Mutations in a minibinder against DNA-3-methylpurine glycosylase

The target was DNA-3-methylpurine glycosylase from Alphaproteobacteria, possibly a single domain of it: MAKKLKYWFDRDCAFKIATAIKPHFEALNIEEYADMVEKGIDGLELKDRVFVMAQALRVHMPRDYKKTSQILHKSLGPTLETEEGMFSKGYWLMPVARLVEEFGTDYFDISMDLCAEITKRNTSEYAVRPYIELDPEKALDFMKNWAGSENAHVRRLAVEGGRPRLPWAKHLPIFIEDPEPMLDLVEPLKTDPSRYVRKSVANLINDVSKDHPERIGELVKDWSTIDHPYTQWILKHGTRTLRK

The starting design was a 66-residue minibinder: SVEEEMKKLKREMQDKYMVLILLELPHPLMDKVDEVADLFFAAAAKGDFEKMKVAYKEFEKLYEKI

Predicted structure:
């Protein structure tokens, strides 16, 4: 199954994306987009297939990024009702998130708002990382607001997007060197009712422990006094590197 | 070079790990995957190519079964 997941990003996926966009951008040529994708993905692994689909989408959407973003915002489909089925229902949005990641940095606020909407259907943790690098103080303002969202996927984005050592992405040196902004961000999430959010908090703590083991030791001492099973679970998972 | 080989292995690991995350595996299995992946990335952070190769071999056993 794992080896076959890349084939989900094919001509049919391109059709799914284009069909979602067409009602909001009549000039879109569905067949030409799908043809460009099909020709470009041969022999590629999953991440590179997604990139090709994002590049092709950028070419077939309006040159004006603001107009493209407005169209995409209307084209995302329904939000998830649960914390399950993000990939099975939302995989086709990965090229849309990749488009924002690669081409949206000149429009910071619009792009970050779009990431938050995409993440309600399929995660955007890759897409926000260039924005964190570009303007970390401004990005943290968005992420602090996201951490207070009623939507668990949006809260999870705030944490996962800021992981200093996200395994499947480029590291964030600013948070490797100074973890305090992210540690402050996750403080109100220490009893979060979503396992999805708690897993991201634990992973952030684990990331930080690789570069700042004593600082995480202090966090553990502080949080261990909390009589809550969710907090205890976070600490157990978040200290897995320290215990090795 | 050793440095180039380490970067290539790290990339291969990252790509496969992302695939397993996307599959939305059952929690006990995904927690096990995370644990094995942590061994690899801890070794990578220290520049320990030999430990990286050992951890990658263990990770591949899980990846091939899934």
């Amino acid at each position: 199954m794992a080896k076959k997941l890349k084939y989900w990003f094919d001509r049919d996926c391109a059709f799914k994306i284009a069909t979602a966009i067409k009602p909001h951008f009549e000039a879109l040529n569905i067949e030409e987009y799908a043809d460009m994708v099909e020709k470009g993905i041969d022999g590629l692994e999953l991440k590179d297939r997604v990139f090709v689909m994002a590049q092709a989408l950028r070419v077939h959407m309006p040159r004006d990024y603001k107009k493209t973003s407005q169209i995409l915002h209307k084209s995302l489909g329904p939000t998830l009702e649960t914390e399950e089925g993000m990939f099975s229902k939302g995989y086709w949005l990965m090229p849309v998130a990749r488009l924002v990641e690669e081409f949206g940095t000149d429009y910071f606020d619009i792009s970050m708002d779009l990431c938050a909407e995409i993440t309600k259907r399929n995660t955007s943790e890759y897409a926000v990382r260039p924005y964190i690098e570009l303007d970390p103080e401004k990005a943290l303002d968005f992420m602090k607001n996201w951490a207070g969202s009623e939507n668990a996927h949006v809260r999870r984005l705030a944490v996962e997007g800021g992981r200093p050592r996200l395994p499947w992405a480029k590291h964030l040196p600013i948070f490797i060197e100074d973890p305090e902004p992210m540690l402050d961000l996750v403080e109100p999430l220490k009893t979060d009712p979503s396992r999805y959010v708690r897993k991201s908090v634990a992973n952030l703590i684990n990331d930080v422990s690789k570069d700042h083991p004593e600082r995480i030791g202090e966090l553990v001492k502080d949080w261990s006094t909390i009589d809550h099973p969710y907090t205890q679970w976070i600490l157990k998972h978040g200290t897995r590197t320290l215990r090795k | 070079s050793v440095e180039e080989e380490m970067k290539k292995l790290k990339r291969e690991m990252q790509d496969k790990y992302m695939v397993l995350i996307l599959l939305e595996l059952p929690h006990p299995l995904m927690d096990k995957v995370d644990e094995v992946a942590d061994l690899f990335f801890a070794a990578a952070a220290k520049g320990d190519f030999e430990k990286m190769k050992v951890a990658y071999k263990e990770f591949e056993k899980l990846y091939e079964k899934i």

All structures and binding outcomes here are predictions, with no experimental measurements behind them. The site on the target included a loop bearing Pro167 and Trp168, a hydrophobic patch around Leu5, Leu46, Phe87 and Met94, and a basic surface formed by Arg195, Lys199 and Arg240. The binder's first helix lay against the loop and the patch, while its second helix faced the basic surface. Each design was built from, and compared with, the best one so far, called the working design.

After aspartate was put in place of Glu64, the binder showed a predicted loss in affinity relative to the starting design. Glu64, in the third helix, had formed a salt bridge with target Lys3. Aspartate keeps the charge with less reach, which may have mattered, but the variant could not be placed reliably on the target.

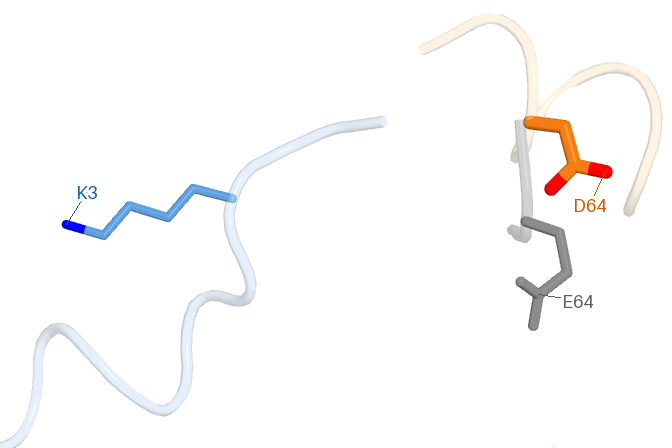
Aspartate (orange) in place of binder Glu64 (gray), with target Lys3 (blue). These views use one predicted model apiece and draw its polar contacts as dashes; the text follows the consensus of the predictions, so the two can differ.

Once tyrosine was in the sequence in place of Asp34, predicted affinity was lower. The mutation removed the charge behind a salt bridge from the second helix to target Lys199. That was a plausible cost, although the modelled complex was too uncertain to show what the tyrosine did.

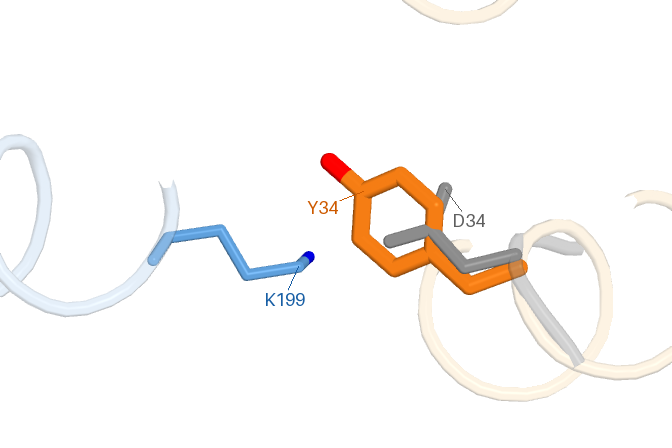
Tyrosine in place of Asp34, laid onto the earlier design's pose, with target Lys199.

The binder with leucine in place of Tyr17 and methionine in place of Tyr63 was expected to bind less avidly than the working design. Tyr17 had rested against target Pro167 and Trp168, and Tyr63 against target Ala2. No dependable binding mode emerged, and the loss could not be assigned to either missing ring.

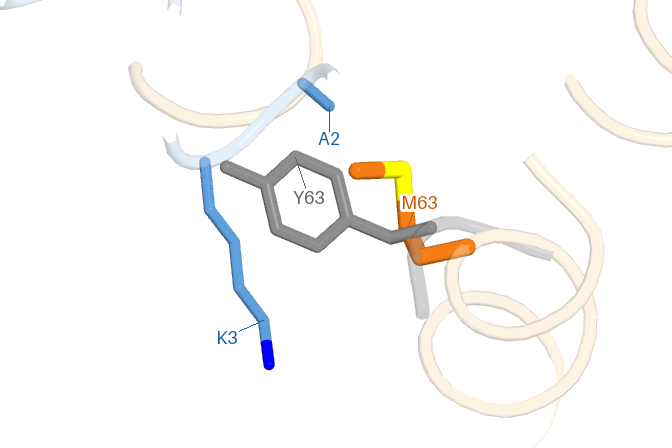
Methionine in place of Tyr63, laid onto the earlier design's pose, with target Ala2 and Lys3.

The modelled interaction suffered with phenylalanine in place of Met30. This second-helix methionine had only grazed target Lys199. A rigid ring may fit there less easily than a flexible chain, but the variant's position was too uncertain for contacts to explain the loss. The starting sequence remained the working design.

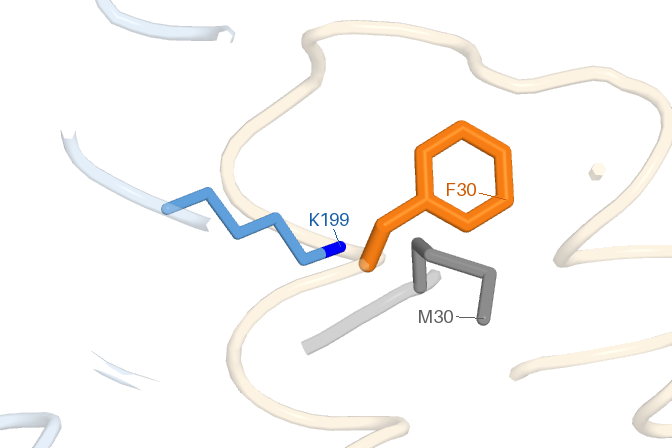
Phenylalanine in place of Met30, with target Lys199.

Where asparagine was put in place of Ile21, predicted affinity climbed sharply. The first-helix residue still lay against target Trp168, but the binder shifted, and the backbone of Asn21 formed a hydrogen bond to target Tyr196. Binder Asp15, Lys16 and Met18 gained contact with target Leu46, Leu5 and Met94, respectively, while other contacts lapsed, including that of binder Leu22 with target Leu46. The benefit probably came from this reseating of the helix as a whole. This became the working design.

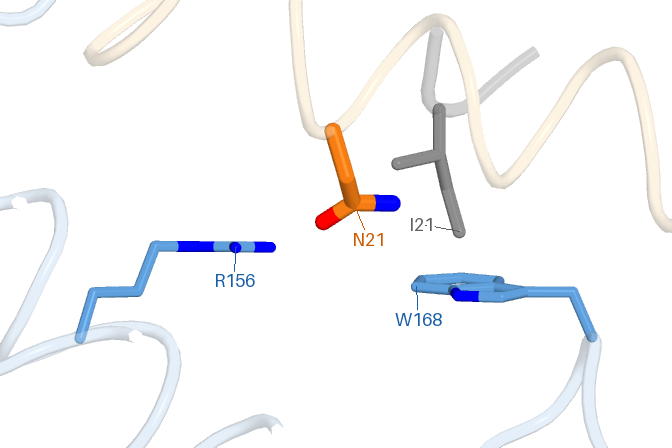
Asparagine in place of Ile21, with target Arg156 and Trp168.

After asparagine was put in place of Arg11 and tryptophan in place of Met30, the binder showed a computed loss in affinity. Arg11 had touched target Glu45, whereas asparagine found no lasting partner. The tryptophan leaned on target Lys199, and binder Asn21 lost contact with target Trp168. Either mutation could have been responsible, though the result echoed that of phenylalanine at position 30.

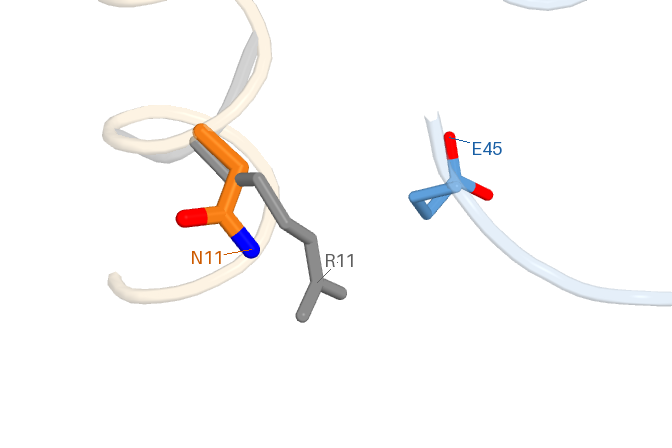
Asparagine in place of Arg11, with target Glu45.

Once tryptophan stood in place of Leu25, predicted affinity was essentially unchanged. From the loop after the binder's first helix, leucine had touched target Tyr196, and the larger ring also reached target Arg195 and Lys199. Binder Pro26 gained contact with target Glu84, while binder Lys16 left target Leu5. The broader contact brought no clear advantage, and the working design kept its leucine.

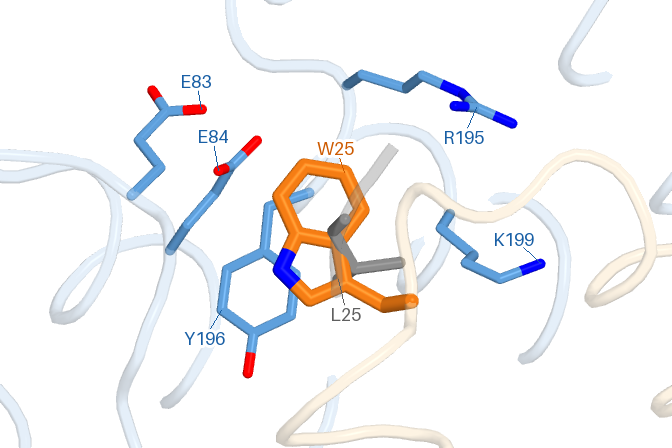
Tryptophan in place of Leu25, with target Glu83, Glu84, Arg195, Tyr196 and Lys199.

The binder with glutamate in place of Met18 was predicted to bind far less avidly than the working design. Methionine had nestled among target Met94, Tyr126 and Trp168. Glutamate formed a salt bridge with target Lys47 and a hydrogen bond to Tyr126, but no longer touched Met94. The new bonds probably failed to repay the cost of stripping water from a charge in this largely nonpolar setting.

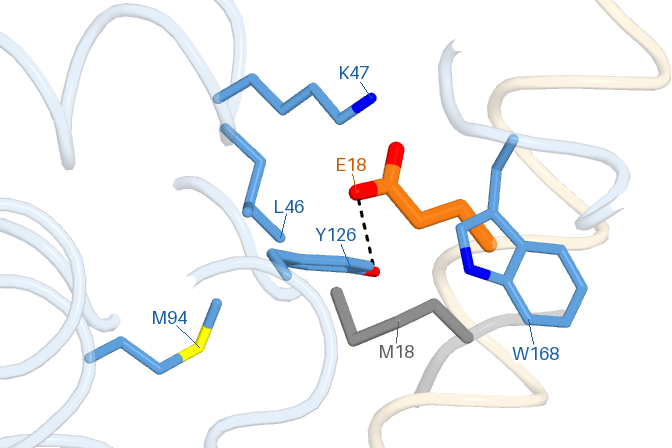
Glutamate in place of Met18, with target Leu46, Lys47, Met94, Tyr126 and Trp168.

The computed interaction suffered with arginine in place of Asp34. In the working design, aspartate paired with target Lys199 and hydrogen-bonded to target His237. Arginine gave up these bonds and brought a positive charge close to target Arg240, and the binder shifted. Repulsion from the basic surface was a likely contributor.

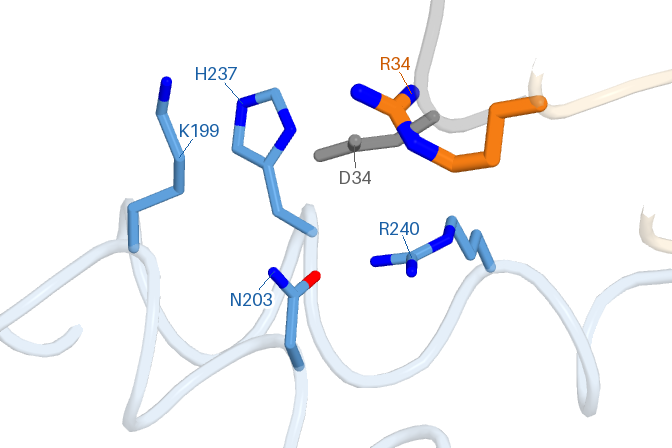
Arginine in place of Asp34, with target Lys199, Asn203, His237 and Arg240.

Where asparagine was put in place of Asp38, predicted affinity slipped. This second-helix position exchanged a salt bridge with target Arg240 for hydrogen bonds to target Asn206, Lys210 and Thr241. Because the side chains are nearly the same size, the result suggested that the negative charge was worth more than neutral hydrogen bonds.

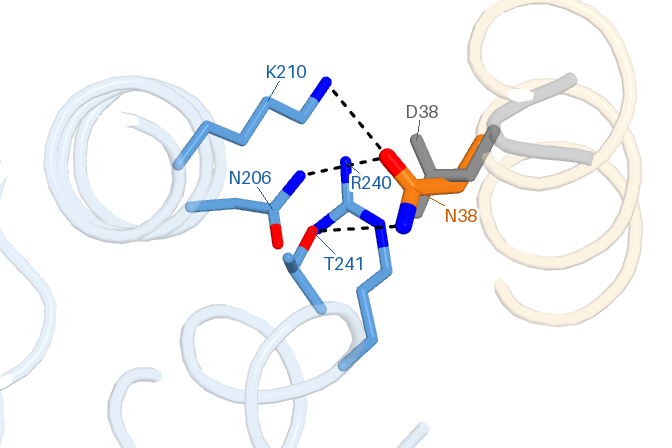
Asparagine in place of Asp38, with target Asn206, Lys210, Arg240 and Thr241.

After leucine was put in place of Gln14, the binder showed a large predicted loss in affinity. From the first helix, glutamine had hydrogen-bonded to the backbone of target Pro167 and touched target Trp168. Leucine lay against Pro167, but its side chain cannot donate a hydrogen bond. The amide therefore appeared to anchor the helix in a way that nonpolar contact could not.

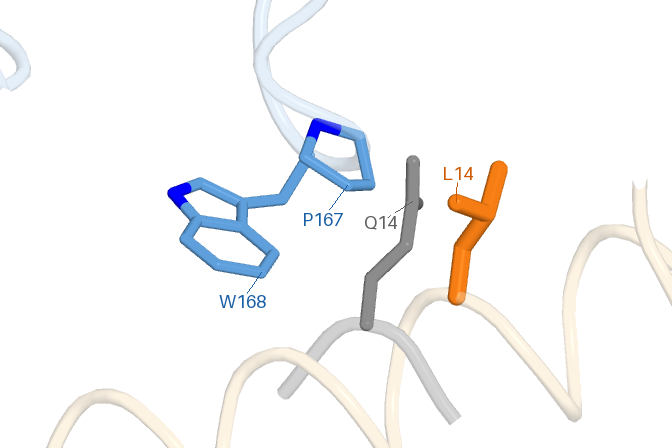
Leucine in place of Gln14, with target Pro167 and Trp168.

Once serine stood in place of Asn21, computed affinity was much lower. Serine still touched target Trp168, but the backbone hydrogen bond to target Tyr196 disappeared. The binder moved, and its Asp15 and Lys16 left target Leu46 and Leu5. Since both isoleucine and serine fared far worse, the favorable seating seemed to need asparagine's particular combination of size and polarity.

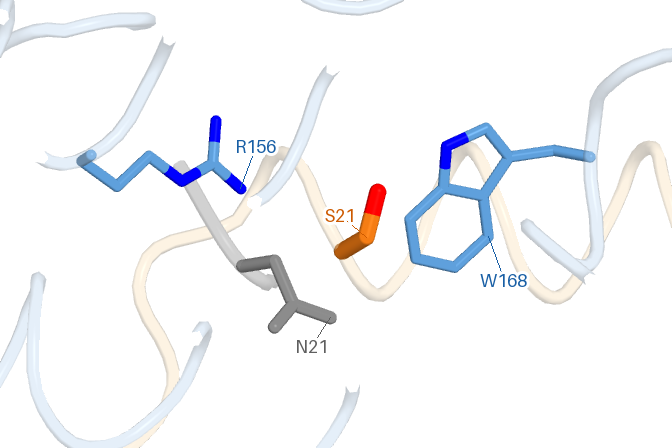
Serine in place of Asn21, with target Arg156 and Trp168.

The binder with isoleucine in place of Phe41 was expected to bind much less avidly than the working design. The second-helix phenylalanine had rested on target Pro167, and isoleucine touched both that residue and target Trp168. However, binder Gln14 lost its hydrogen bond to the Pro167 backbone, and binder Met18 lost contact with Trp168. Exchanging a flat ring for a branched chain may have disturbed the fit all around this target loop.

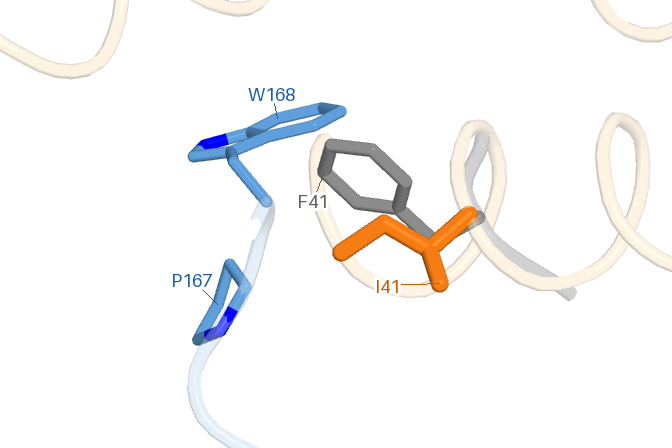
Isoleucine in place of Phe41, with target Pro167 and Trp168.

The predicted interaction suffered with phenylalanine in place of Asp34. The ring lay against target Lys199, His237 and Arg240, but could supply neither the salt bridge nor the hydrogen bond of aspartate. Binder Tyr17 and Asn21 also parted from target Trp168. Tyrosine, arginine and phenylalanine had all fared worse here, pointing to a preference for a small acidic side chain.

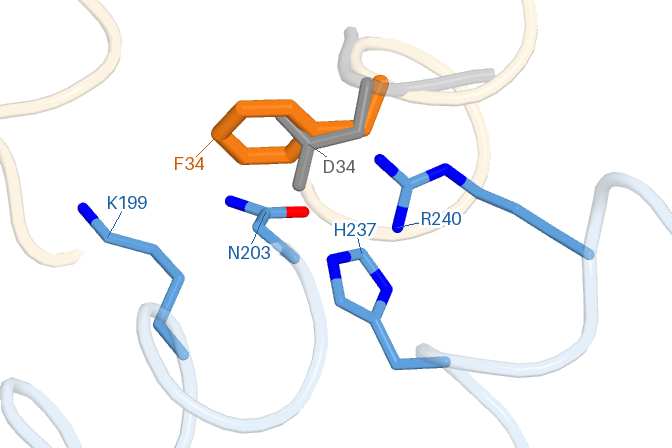
Phenylalanine in place of Asp34, with target Lys199, Asn203, His237 and Arg240.

Where phenylalanine was put in place of Leu25, modelled affinity was roughly preserved. Like tryptophan, it kept the contact with target Tyr196 and added target Arg195 and Lys199. Covering these side chains with a ring was apparently not enough to help, and the working design stayed as it was.

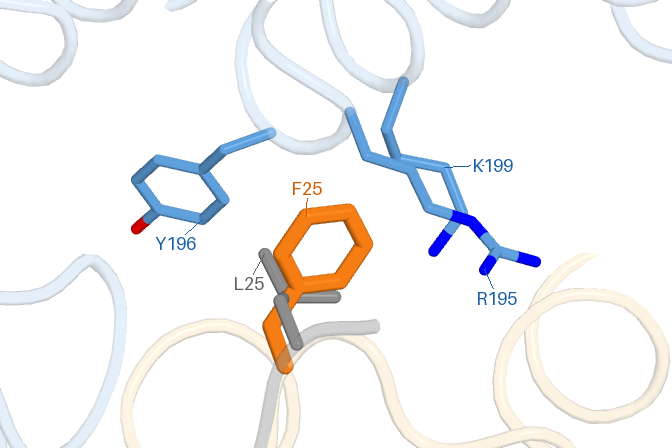
Phenylalanine in place of Leu25, with target Arg195, Tyr196 and Lys199.

After glutamate was put in place of Leu23, the binder showed a predicted gain in affinity. At the end of the first helix, leucine had touched target Met1 and Phe87. Glutamate kept those contacts and added hydrogen bonds to the backbone of target Phe87 and Ser88 and to the Ser88 side chain, while its own backbone bonded to that of target Gly85. A carboxylate accepts hydrogen bonds from backbone amides and hydroxyls, which probably suited it to this loop. The mutation joined Asn21 in the working design.

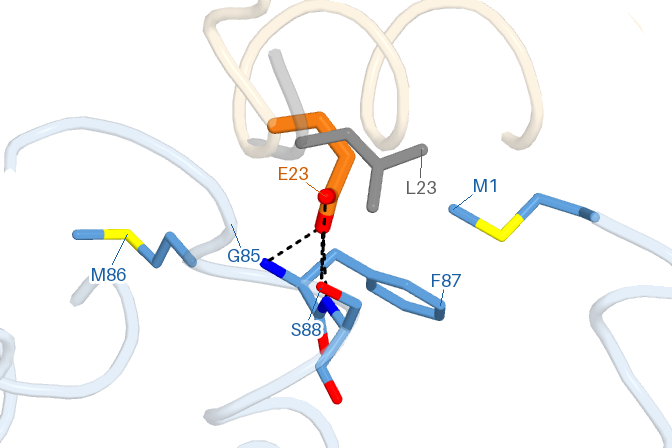
Glutamate in place of Leu23, with target Met1, Gly85, Met86, Phe87 and Ser88.

Once aspartate stood in place of Leu39, predicted affinity was about the same. The second-helix leucine had no persistent contact with the target, whereas aspartate formed a salt bridge with target Lys244. Such a pair may add little if it remains exposed to water. The working design was unchanged.

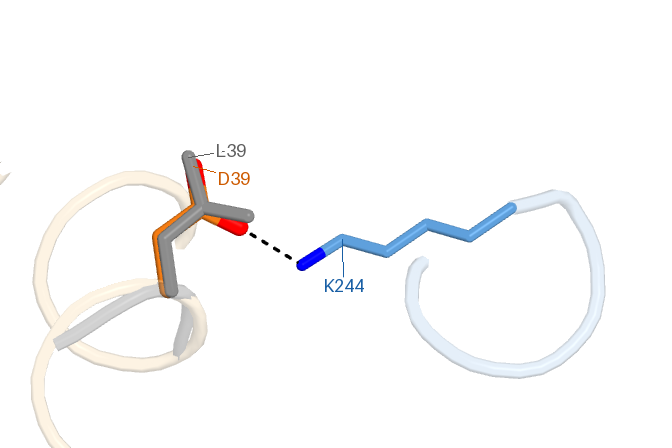
Aspartate in place of Leu39, with target Lys244.

The binder with tryptophan in place of Leu25 and aspartate in place of Leu39 was predicted to bind more avidly than the working design. Leu25 had only brushed target Arg195 in that design. Tryptophan spread across target Glu83, Arg195, Tyr196 and Lys199 and hydrogen-bonded to the Glu83 backbone, while binder Asp39 again paired with target Lys244. Each mutation had been neutral alone, but tryptophan had been tried before binder Glu23 was present. The gain could therefore have reflected the pair acting together, or a better fit of tryptophan alongside Glu23. Both mutations were kept.

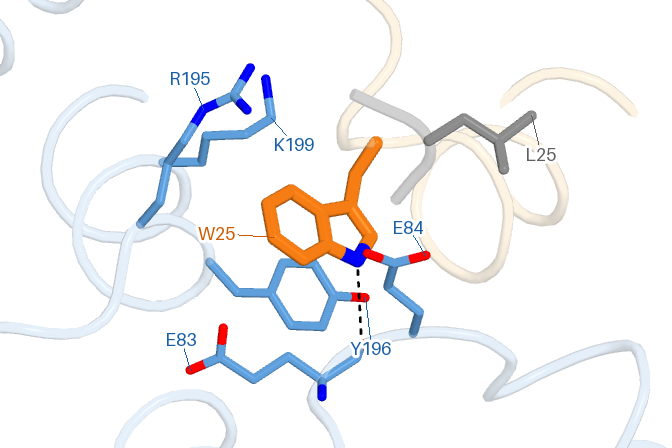
Tryptophan in place of Leu25, with the earlier binder laid onto the new pose beside target Glu83, Glu84, Arg195, Tyr196 and Lys199.

The best design overall carried Asn21, Glu23, Trp25 and Asp39. Its interface was modelled with confidence, and it was predicted to bind far better than the starting design.

Its sequence was: SVEEEMKKLKREMQDKYMVLNLEEWPHPLMDKVDEVADDFFAAAAKGDFEKMKVAYKEFEKLYEKI

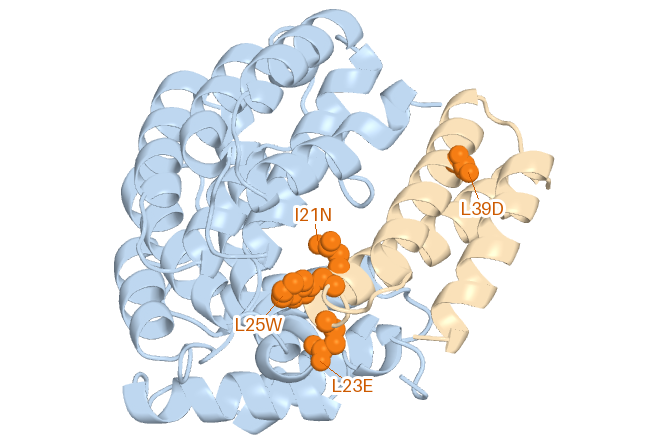
The whole final complex, with the target in pale blue, the binder in pale orange and the side chains that differ from the start as orange spheres.

Taken together, the predictions favored a binder fitted closely around target Pro167 and Trp168. On the binder, this called for a hydrogen-bonding glutamine at 14, a nonpolar methionine at 18, asparagine at 21 and an aromatic phenylalanine at 41, where every alternative tried carried a large predicted cost. Binder Tyr17 shared that surface, though it was never changed alone. The target's basic surface favored aspartates at binder positions 34 and 38, and the target loop from Glu83 to Ser88 favored a glutamate at binder position 23 to accept its hydrogen bonds. Tryptophan at 25 and aspartate at 39 helped when added together to the binder carrying Glu23.

The predictions argued against burying a charge at binder position 18, removing the amide at 14 or 21, replacing the ring at 41 with a branched chain, and giving up the negative charge at 34 or 38. With less structural support, they also disfavored a bulky ring at 30 and a shorter acid at 64. Added contacts alone were a poor guide, since several designs that gained them fared no better, or much worse.